User: How can a small protein grip a site where greasy side chains sit among charges and loops with exposed backbone? My target is a macro domain-containing protein, and my design is a 63-residue minibinder.

Target: MCKIKYVTGDLFSAPNQESLAHCVSEDLRMGKGIAVLFKKNFGRVDALKEQKKLTGECAILTHDRRFIYYLITKKKASQKPTYVSLRQSLEAMKCHCLENNVKRISLPRIGCGLDQLEWSKVSQILQDVFKQTDIALTVYSIL

Starting binder: MKLENPTADEVLEIFEKNPKVFEEVKDVFAQYDDRFLDFDPEKLARLIAKNPVMRKLFLQVIR

Structure prediction before any mutation:
Amino acid sequence: MCKIKYVTGDLFSAPNQESLAHCVSEDLRMGKGIAVLFKKNFGRVDALKEQKKLTGECAILTHDRRFIYYLITKKKASQKPTYVSLRQSLEAMKCHCLENNVKRISLPRIGCGLDQLEWSKVSQILQDVFKQTDIALTVYSIL
Amino acid sequence: MKLENPTADEVLEIFEKNPKVFEEVKDVFAQYDDRFLDFDPEKLARLIAKNPVMRKLFLQVIR
């Protein structure tokens, strides 16, 4: 059964044993939302673009012996993801985690805010995708 | 960074003079809690001044 834990804090201060995840578009513009901070903290946008990932896939950086996952949920930054594209990108992330023995992932409320997905539905998708893994998910909030 | 511990009024002034900055900061916070999408600049500025985590993230957004 997948464990989802909620903490209040700065996502970017998560312990370095925890991989991070967030949603982006295929163009990797990262001009709005929390992706702005991922771009500022981790850079290497050209390396991400060279992976040529499409909607429903996941681009990946290695940073400080953990991974930073860029869930590709829409084609252009101005568009909205779907629950289908989010689930597909989460499945791709899960596969990478299992192959690389990743046990802990920290994330914001992915798909929410400007992306307009409902957290109740996104959290159910997270549970469904990760339910038969030993991967622990930590969702960061600031209130 | 010039503003290490900004007051609510200082943050509000930044938002009023720079509406794009307000929108950028609001968009970041909305991925932690989508209730922030409905905040006006004064309400957001007051929370940033009170909340160390929000203040740290705000400063990271504006540099």
């Amino acid at each position: 059964m997948c464990k989802i834990k909620y903490v209040t804090g700065d996502l970017f201060s998560a312990p370095n044993q925890e991989s991070l995840a967030h949603c982006v578009s295929e163009d990797l513009r990262m001009g709005k939302g929390i992706a702005v901070l991922f771009k500022k903290n981790f850079g290497r946008v050209d390396a991400l673009k060279e992976q040529k990932k499409l909607t429903g896939e996941c681009a990946i950086l290695t940073h400080d012996r953990r991974f930073i996952y860029y869930l590709i949920t829409k084609k252009k930054a101005s568009q909205k993801p779907t629950y289908v594209s989010l689930r597909q990108s989460l499945e791709a992330m899960k596969c990478h985690c299992l192959e690389n023995n990743v046990k802990r992932i920290s994330l914001p409320r992915i798909g929410c805010g400007l992306d307009q997905l409902e957290w109740s539905k996104v959290s159910q998708i997270l549970q469904d995708v990760f339910k038969q893994t030993d991967i622990a998910l930590t969702v960061y909030s600031i209130l | 960074m010039k503003l290490e511990n900004p007051t609510a009024d200082e943050v509000l002034e930044i938002f009023e003079k720079n509406p794009k900055v307000f929108e950028e900061v609001k968009d970041v916070f909305a991925q932690y809690d989508d209730r922030f999408l409905d905040f006006d600049p004064e309400k957001l500025a007051r929370l940033i001044a009170k909340n160390p985590v929000m203040r740290k993230l705000f400063l990271q957004v504006i540099r």

Advisor: It has to cover the nonpolar surface while satisfying any polar groups it buries. Every structure and outcome here is a computed view of the interface, not a laboratory measurement.

User: The first step is V to I at position 53 and K to R at position 56, in helix 5. V53 rests against target G9, D10 and I142; K56 forms a salt bridge with D10 and a hydrogen bond with S13. Does this hurt or help?

Advisor: It is predicted to help, so this becomes the template, the best design so far, on which later steps build. I53 also reaches target T8, while R56 only grazes D10. Extra packing may explain the gain, but neither replacement is isolated.

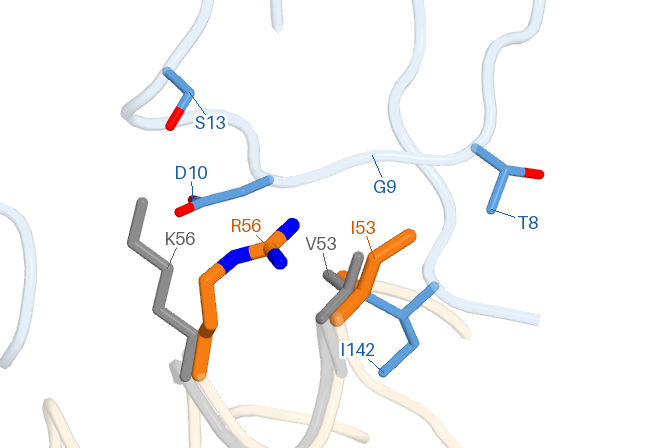
V to I at position 53 and K to R at position 56 near target T8, D10 and S13, with old side chains gray, new ones orange and target residues blue. Here and below, any dashes link polar atoms that lie close in one sampled model; a bond that most other predictions lack is treated as absent in the text.

User: What happens with F to H at position 36, in helix 3? F36 lies against target I142 and L143.

Advisor: Predicted binding drops sharply. H36 makes no lasting contact and binder L37 leaves target G113, although binder Y32 gains a hydrogen bond. Histidine is probably too small and polar for this greasy patch.

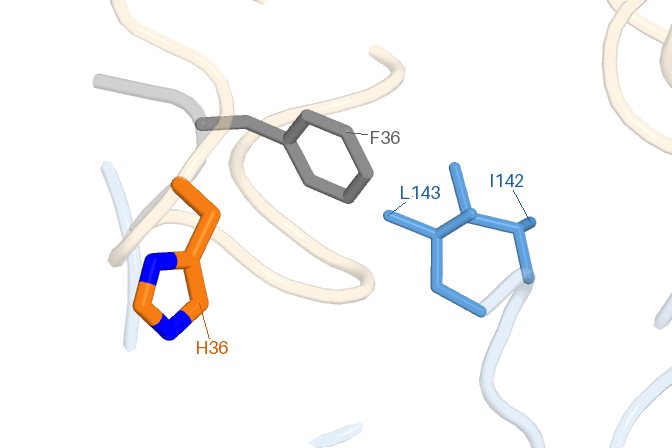
F to H at position 36, with target I142 and L143.

User: Classify R to Y at position 63, the binder's last residue, which brushes target K40.

Advisor: Neutral in the prediction, so the template stays. Y63 also just brushes K40, suggesting a peripheral position.

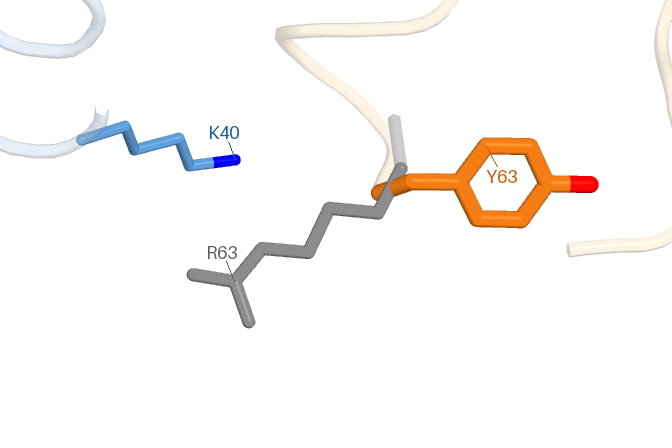
R to Y at position 63, with target K40.

User: Should F to W at position 29 go in? F29, in helix 2, touches target I142.

Advisor: No; it is expected to undermine binding badly. W29 still touches I142, so the contacts don't explain the loss.

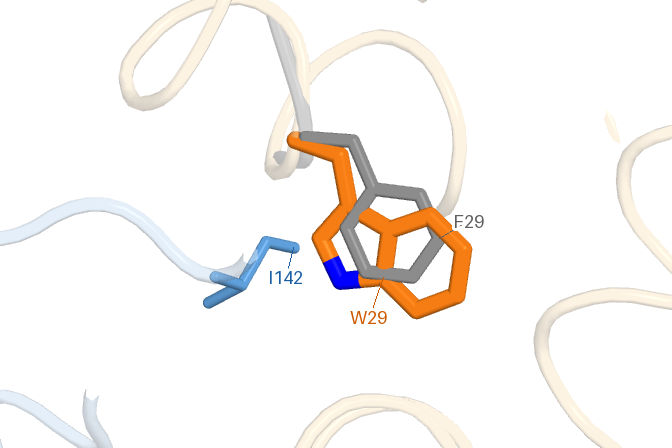
F to W at position 29, with target I142.

User: Does L to K at position 57 gain or lose affinity? L57, in helix 5, lightly contacts target D10, L37 and I142.

Advisor: It loses much of its predicted affinity, and the binder can no longer be placed reliably. A charge beside those hydrophobic residues may be costly, even with D10 nearby.

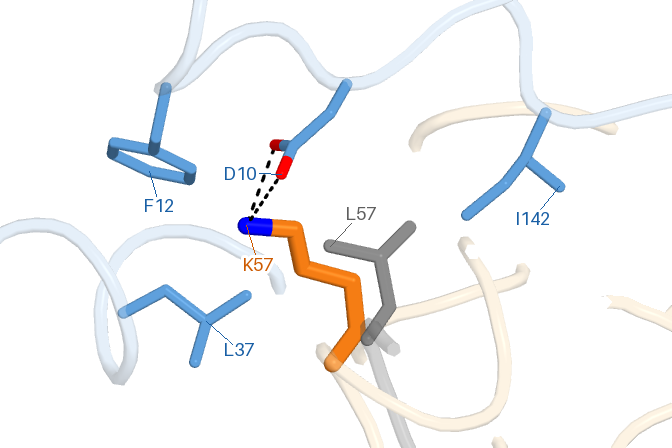
L to K at position 57, with target D10, F12, L37 and I142.

User: How would D to A at position 33 fare? This loop residue skims target L143.

Advisor: Likely far worse than the template. A33 has no stable contact, binder Q31 rearranges its hydrogen bonds, and binder Y32 loses target L11. A polar side chain here may help shape the loop.

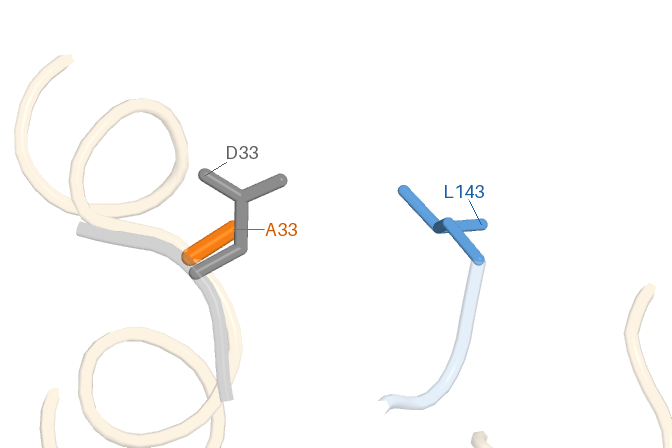
D to A at position 33, with target L143.

User: Take M to L at position 54, R to F at position 56 and Q to L at position 60. M54 meets target I142, R56 grazes D10, and Q60 hydrogen-bonds to D10 and K40. Hurt or help?

Advisor: They hurt predicted binding greatly, leaving no trustworthy bound arrangement. Stripping polar partners from target D10 could contribute, but the three effects can't be separated.

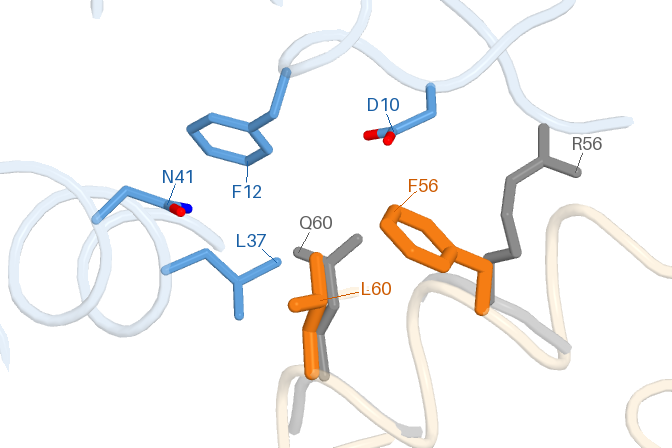
Q to L at position 60 and R to F at position 56, with target D10, F12, L37 and N41.

User: What does Q to S at position 31 do? Q31, in helix 2, contacts target I34 and hydrogen-bonds to the backbones of R109 and C112.

Advisor: Predicted binding increases, and S31 joins the template. It keeps the I34 and R109 contacts and trades the C112 bond for one to I34's backbone. Binder Y32 also bonds to target L11's backbone. A short polar side chain seems to fit better against this stretch of main chain.

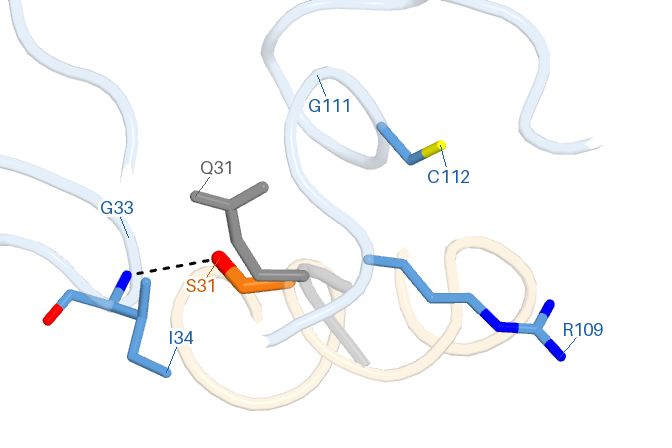
Q to S at position 31, with target I34, R109 and C112.

User: On this template, how would you classify F to H at position 36? F36 still covers target I142 and L143.

Advisor: Strongly affinity-reducing, as modelled. H36 again finds no steady partner, and binder S31, L37 and N51 each lose a contact. The phenyl ring may help seat the surrounding interface.

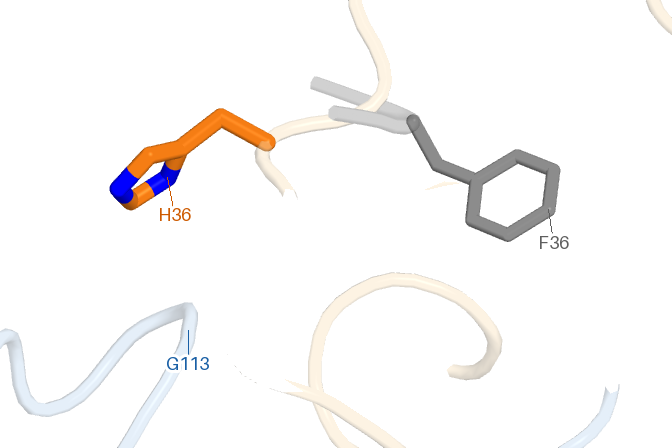
F to H at position 36 near target G113, with the old binder laid onto the new pose.

User: Is Y to L at position 32 worth including? Y32, in helix 2, nestles among target L11, I34, Y140, S141 and I142, bonding to L11's backbone.

Advisor: No; computed binding weakens. L32 retains only I34 and I142, and binder S31 loses its bond to target R109. Leucine presumably lacks the reach to fill this pocket, and it has no hydroxyl.

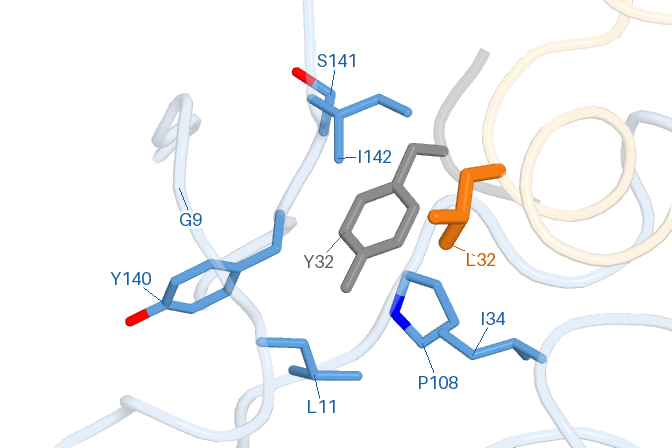
Y to L at position 32, with target L11, I34, Y140 and I142.

User: Next come S to D at position 31, L to I at position 57 and R to N at position 63. In this template, S31 bonds to target I34 and R109, L57 touches D10, and R63 has a backbone hydrogen bond with K40. Gain or loss?

Advisor: A gain in predicted affinity, and all three carry forward. D31 and I57 keep the same partners, while N63 only skims K40. The contacts don't explain the improvement, and no single replacement can take credit.

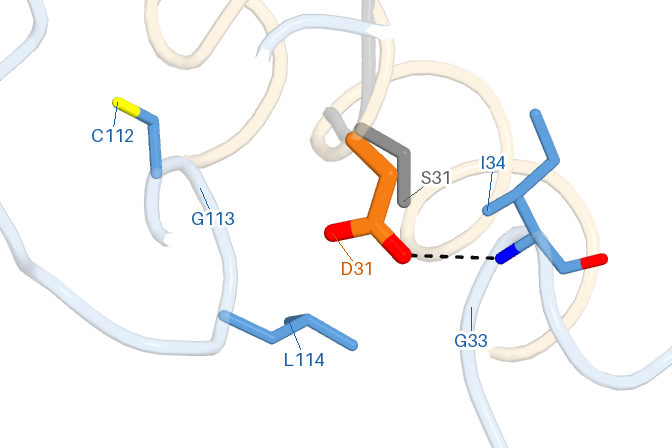
S to D at position 31, with target G33, I34 and C112.

User: How would the binder fare with F to Y at position 36, I to N at position 57 and Q to R at position 60? F36 covers target I142 and L143, I57 touches D10, and Q60 bonds to D10 and K40.

Advisor: Likely on par with the template, which stays. Y36 and N57 make only glancing contacts, while R60 forms a salt bridge with target D10 and leans on F12. Gains and losses may cancel.

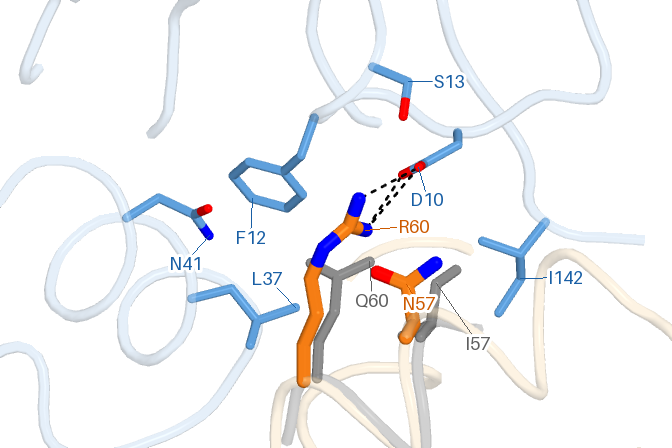
Q to R at position 60 and I to N at position 57, with target D10, F12 and L37.

User: Consider D to Y at position 27, V to H at position 28 and Q to W at position 60. In helix 2, D27 meets target L114 and V28 sits against G33, I34 and L37; Q60 bonds to D10 and K40. Do these help or hurt?

Advisor: They are predicted to hurt severely, and no dependable complex emerges. Three bulky rings may crowd the interface, though any one could be responsible.

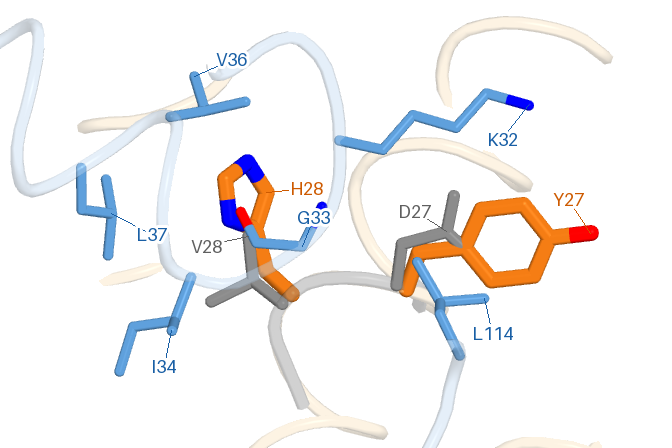
V to H at position 28 and D to Y at position 27, with target G33, I34, L37 and L114.

User: What follows from R to V at position 56? R56 now has a salt bridge with target D10 and a hydrogen bond to S13.

Advisor: Predicted binding stays put, as does the template. V56 hardly reaches D10, and binder I53 loses its D10 contact. Arginine's polar interactions may add little because water competes for them.

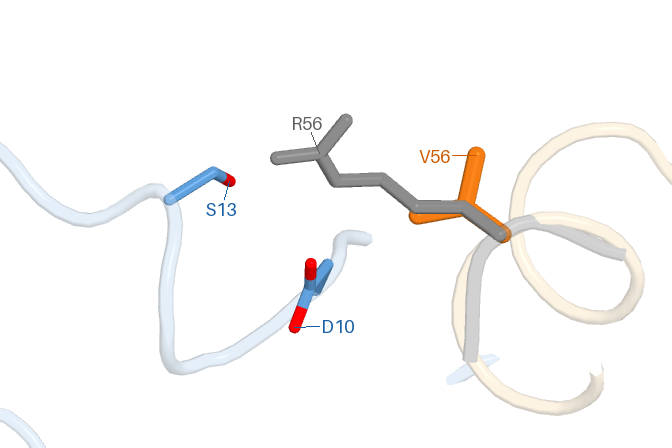
R to V at position 56, with target D10 and S13.

User: Classify Y to E at position 32, R to T at position 35 and R to Y at position 56. Y32 fills its pocket by target L11, R35 in helix 3 brushes L143, and R56 engages D10 and S13.

Advisor: Heavily affinity-reducing by prediction, with the binder's placement left uncertain. Putting a charge in tyrosine's largely nonpolar pocket is a plausible cause, though it isn't isolated.

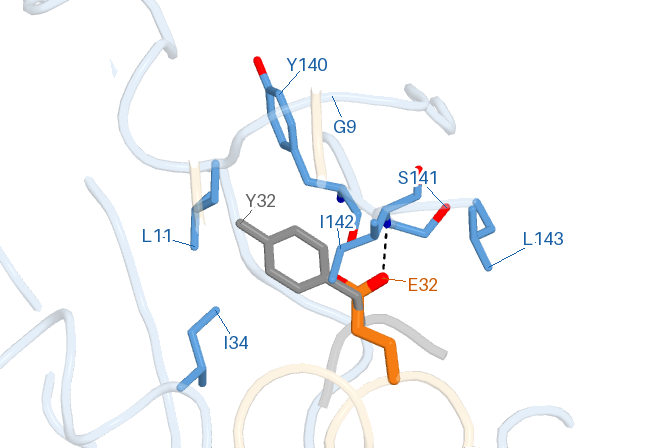
Y to E at position 32, with target L11, I34, Y140 and I142.

User: Should R to Q at position 35 go in alone, given R35's light contact with target L143?

Advisor: Optional; modelled binding is unaffected, and the template keeps R35. Q35 touches L143 just as lightly, so the charge seems dispensable.

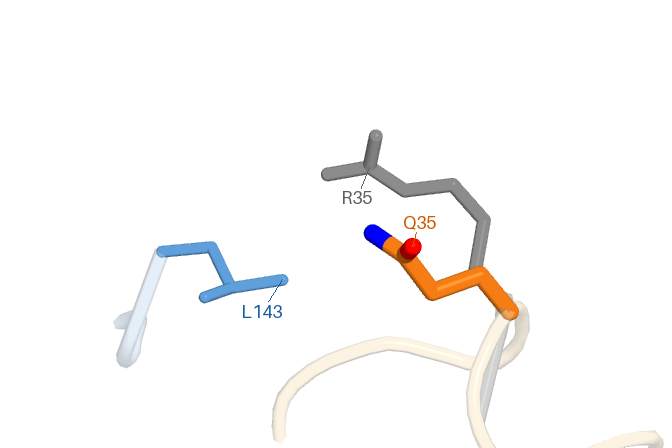
R to Q at position 35, with target L143.

User: Is affinity gained or lost with D to Q at position 27, V to Q at position 28 and R to Y at position 35? D27 meets target L114, V28 covers G33, I34 and L37, and R35 skims L143.

Advisor: Predicted affinity falls steeply, and no convincing pose remains. Both steps that replace V28 fare badly, hinting that its patch prefers a small hydrophobe, but both also replace D27.

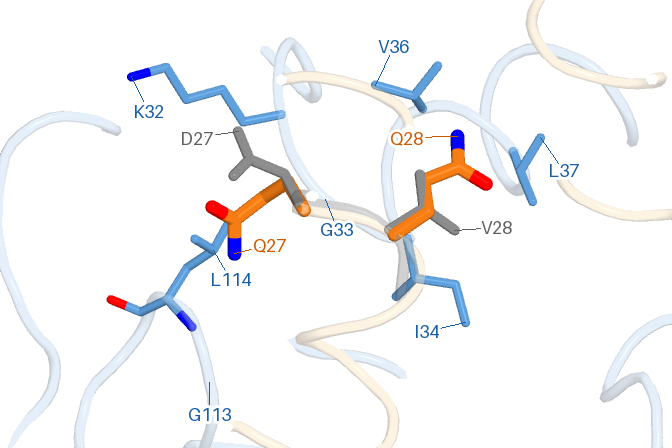
V to Q at position 28 and D to Q at position 27 near target I34, L37 and L114, with the variant laid onto the earlier design's pose.

User: How would D to N at position 33 compare? D33 still just skims target L143.

Advisor: Likely better, and N33 enters the template. It hydrogen-bonds to the backbones of target I142 and L143, although binder F29 loses contact with I142. Its amide can donate hydrogen bonds, which the side chains of aspartate and alanine cannot, and that probably suits exposed backbone carbonyls.

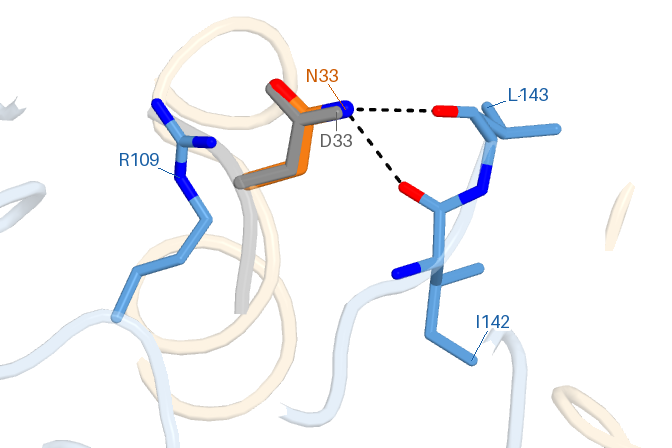
D to N at position 33, with target R109, I142 and L143.

User: Which design is best overall, and what does this target want?

Advisor: This last template, which is predicted to bind far better than the start, with a confidently modelled interface. It carries D31, N33, I53, R56, I57 and N63.

Final binder: MKLENPTADEVLEIFEKNPKVFEEVKDVFADYNDRFLDFDPEKLARLIAKNPIMRRIFLQVIN

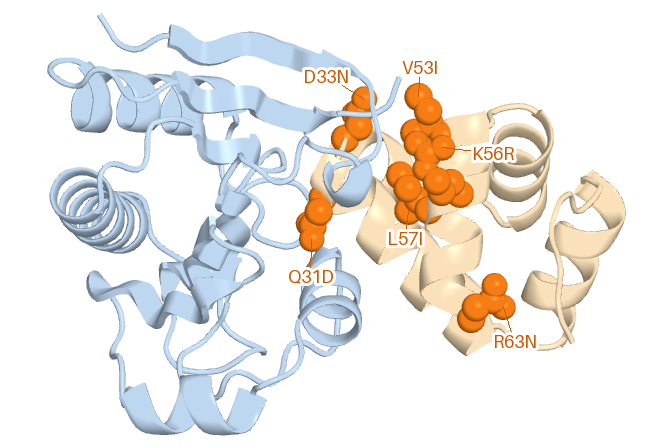
The final complex, with the target pale blue, the binder pale orange and side chains that differ from the start as orange spheres.

The predictions favor an aromatic core: binder Y32 in the pocket by target L11 and I34, and binder F36 over target I142 and L143. Beside it, they favor short polar residues that bond to target backbone, serine or aspartate at position 31 and asparagine at 33. Compact hydrophobes at binder positions 28, 53 and 57 and a polar partner for target D10 at 60 also appear suitable, though that evidence comes mostly from combined replacements. Positions 35, 56 and 63 tolerate some change.

They disfavor histidine at 36, tryptophan at 29, lysine at 57, alanine at 33 and losing tyrosine at 32, and they suggest caution about enlarging positions 27 and 28 together.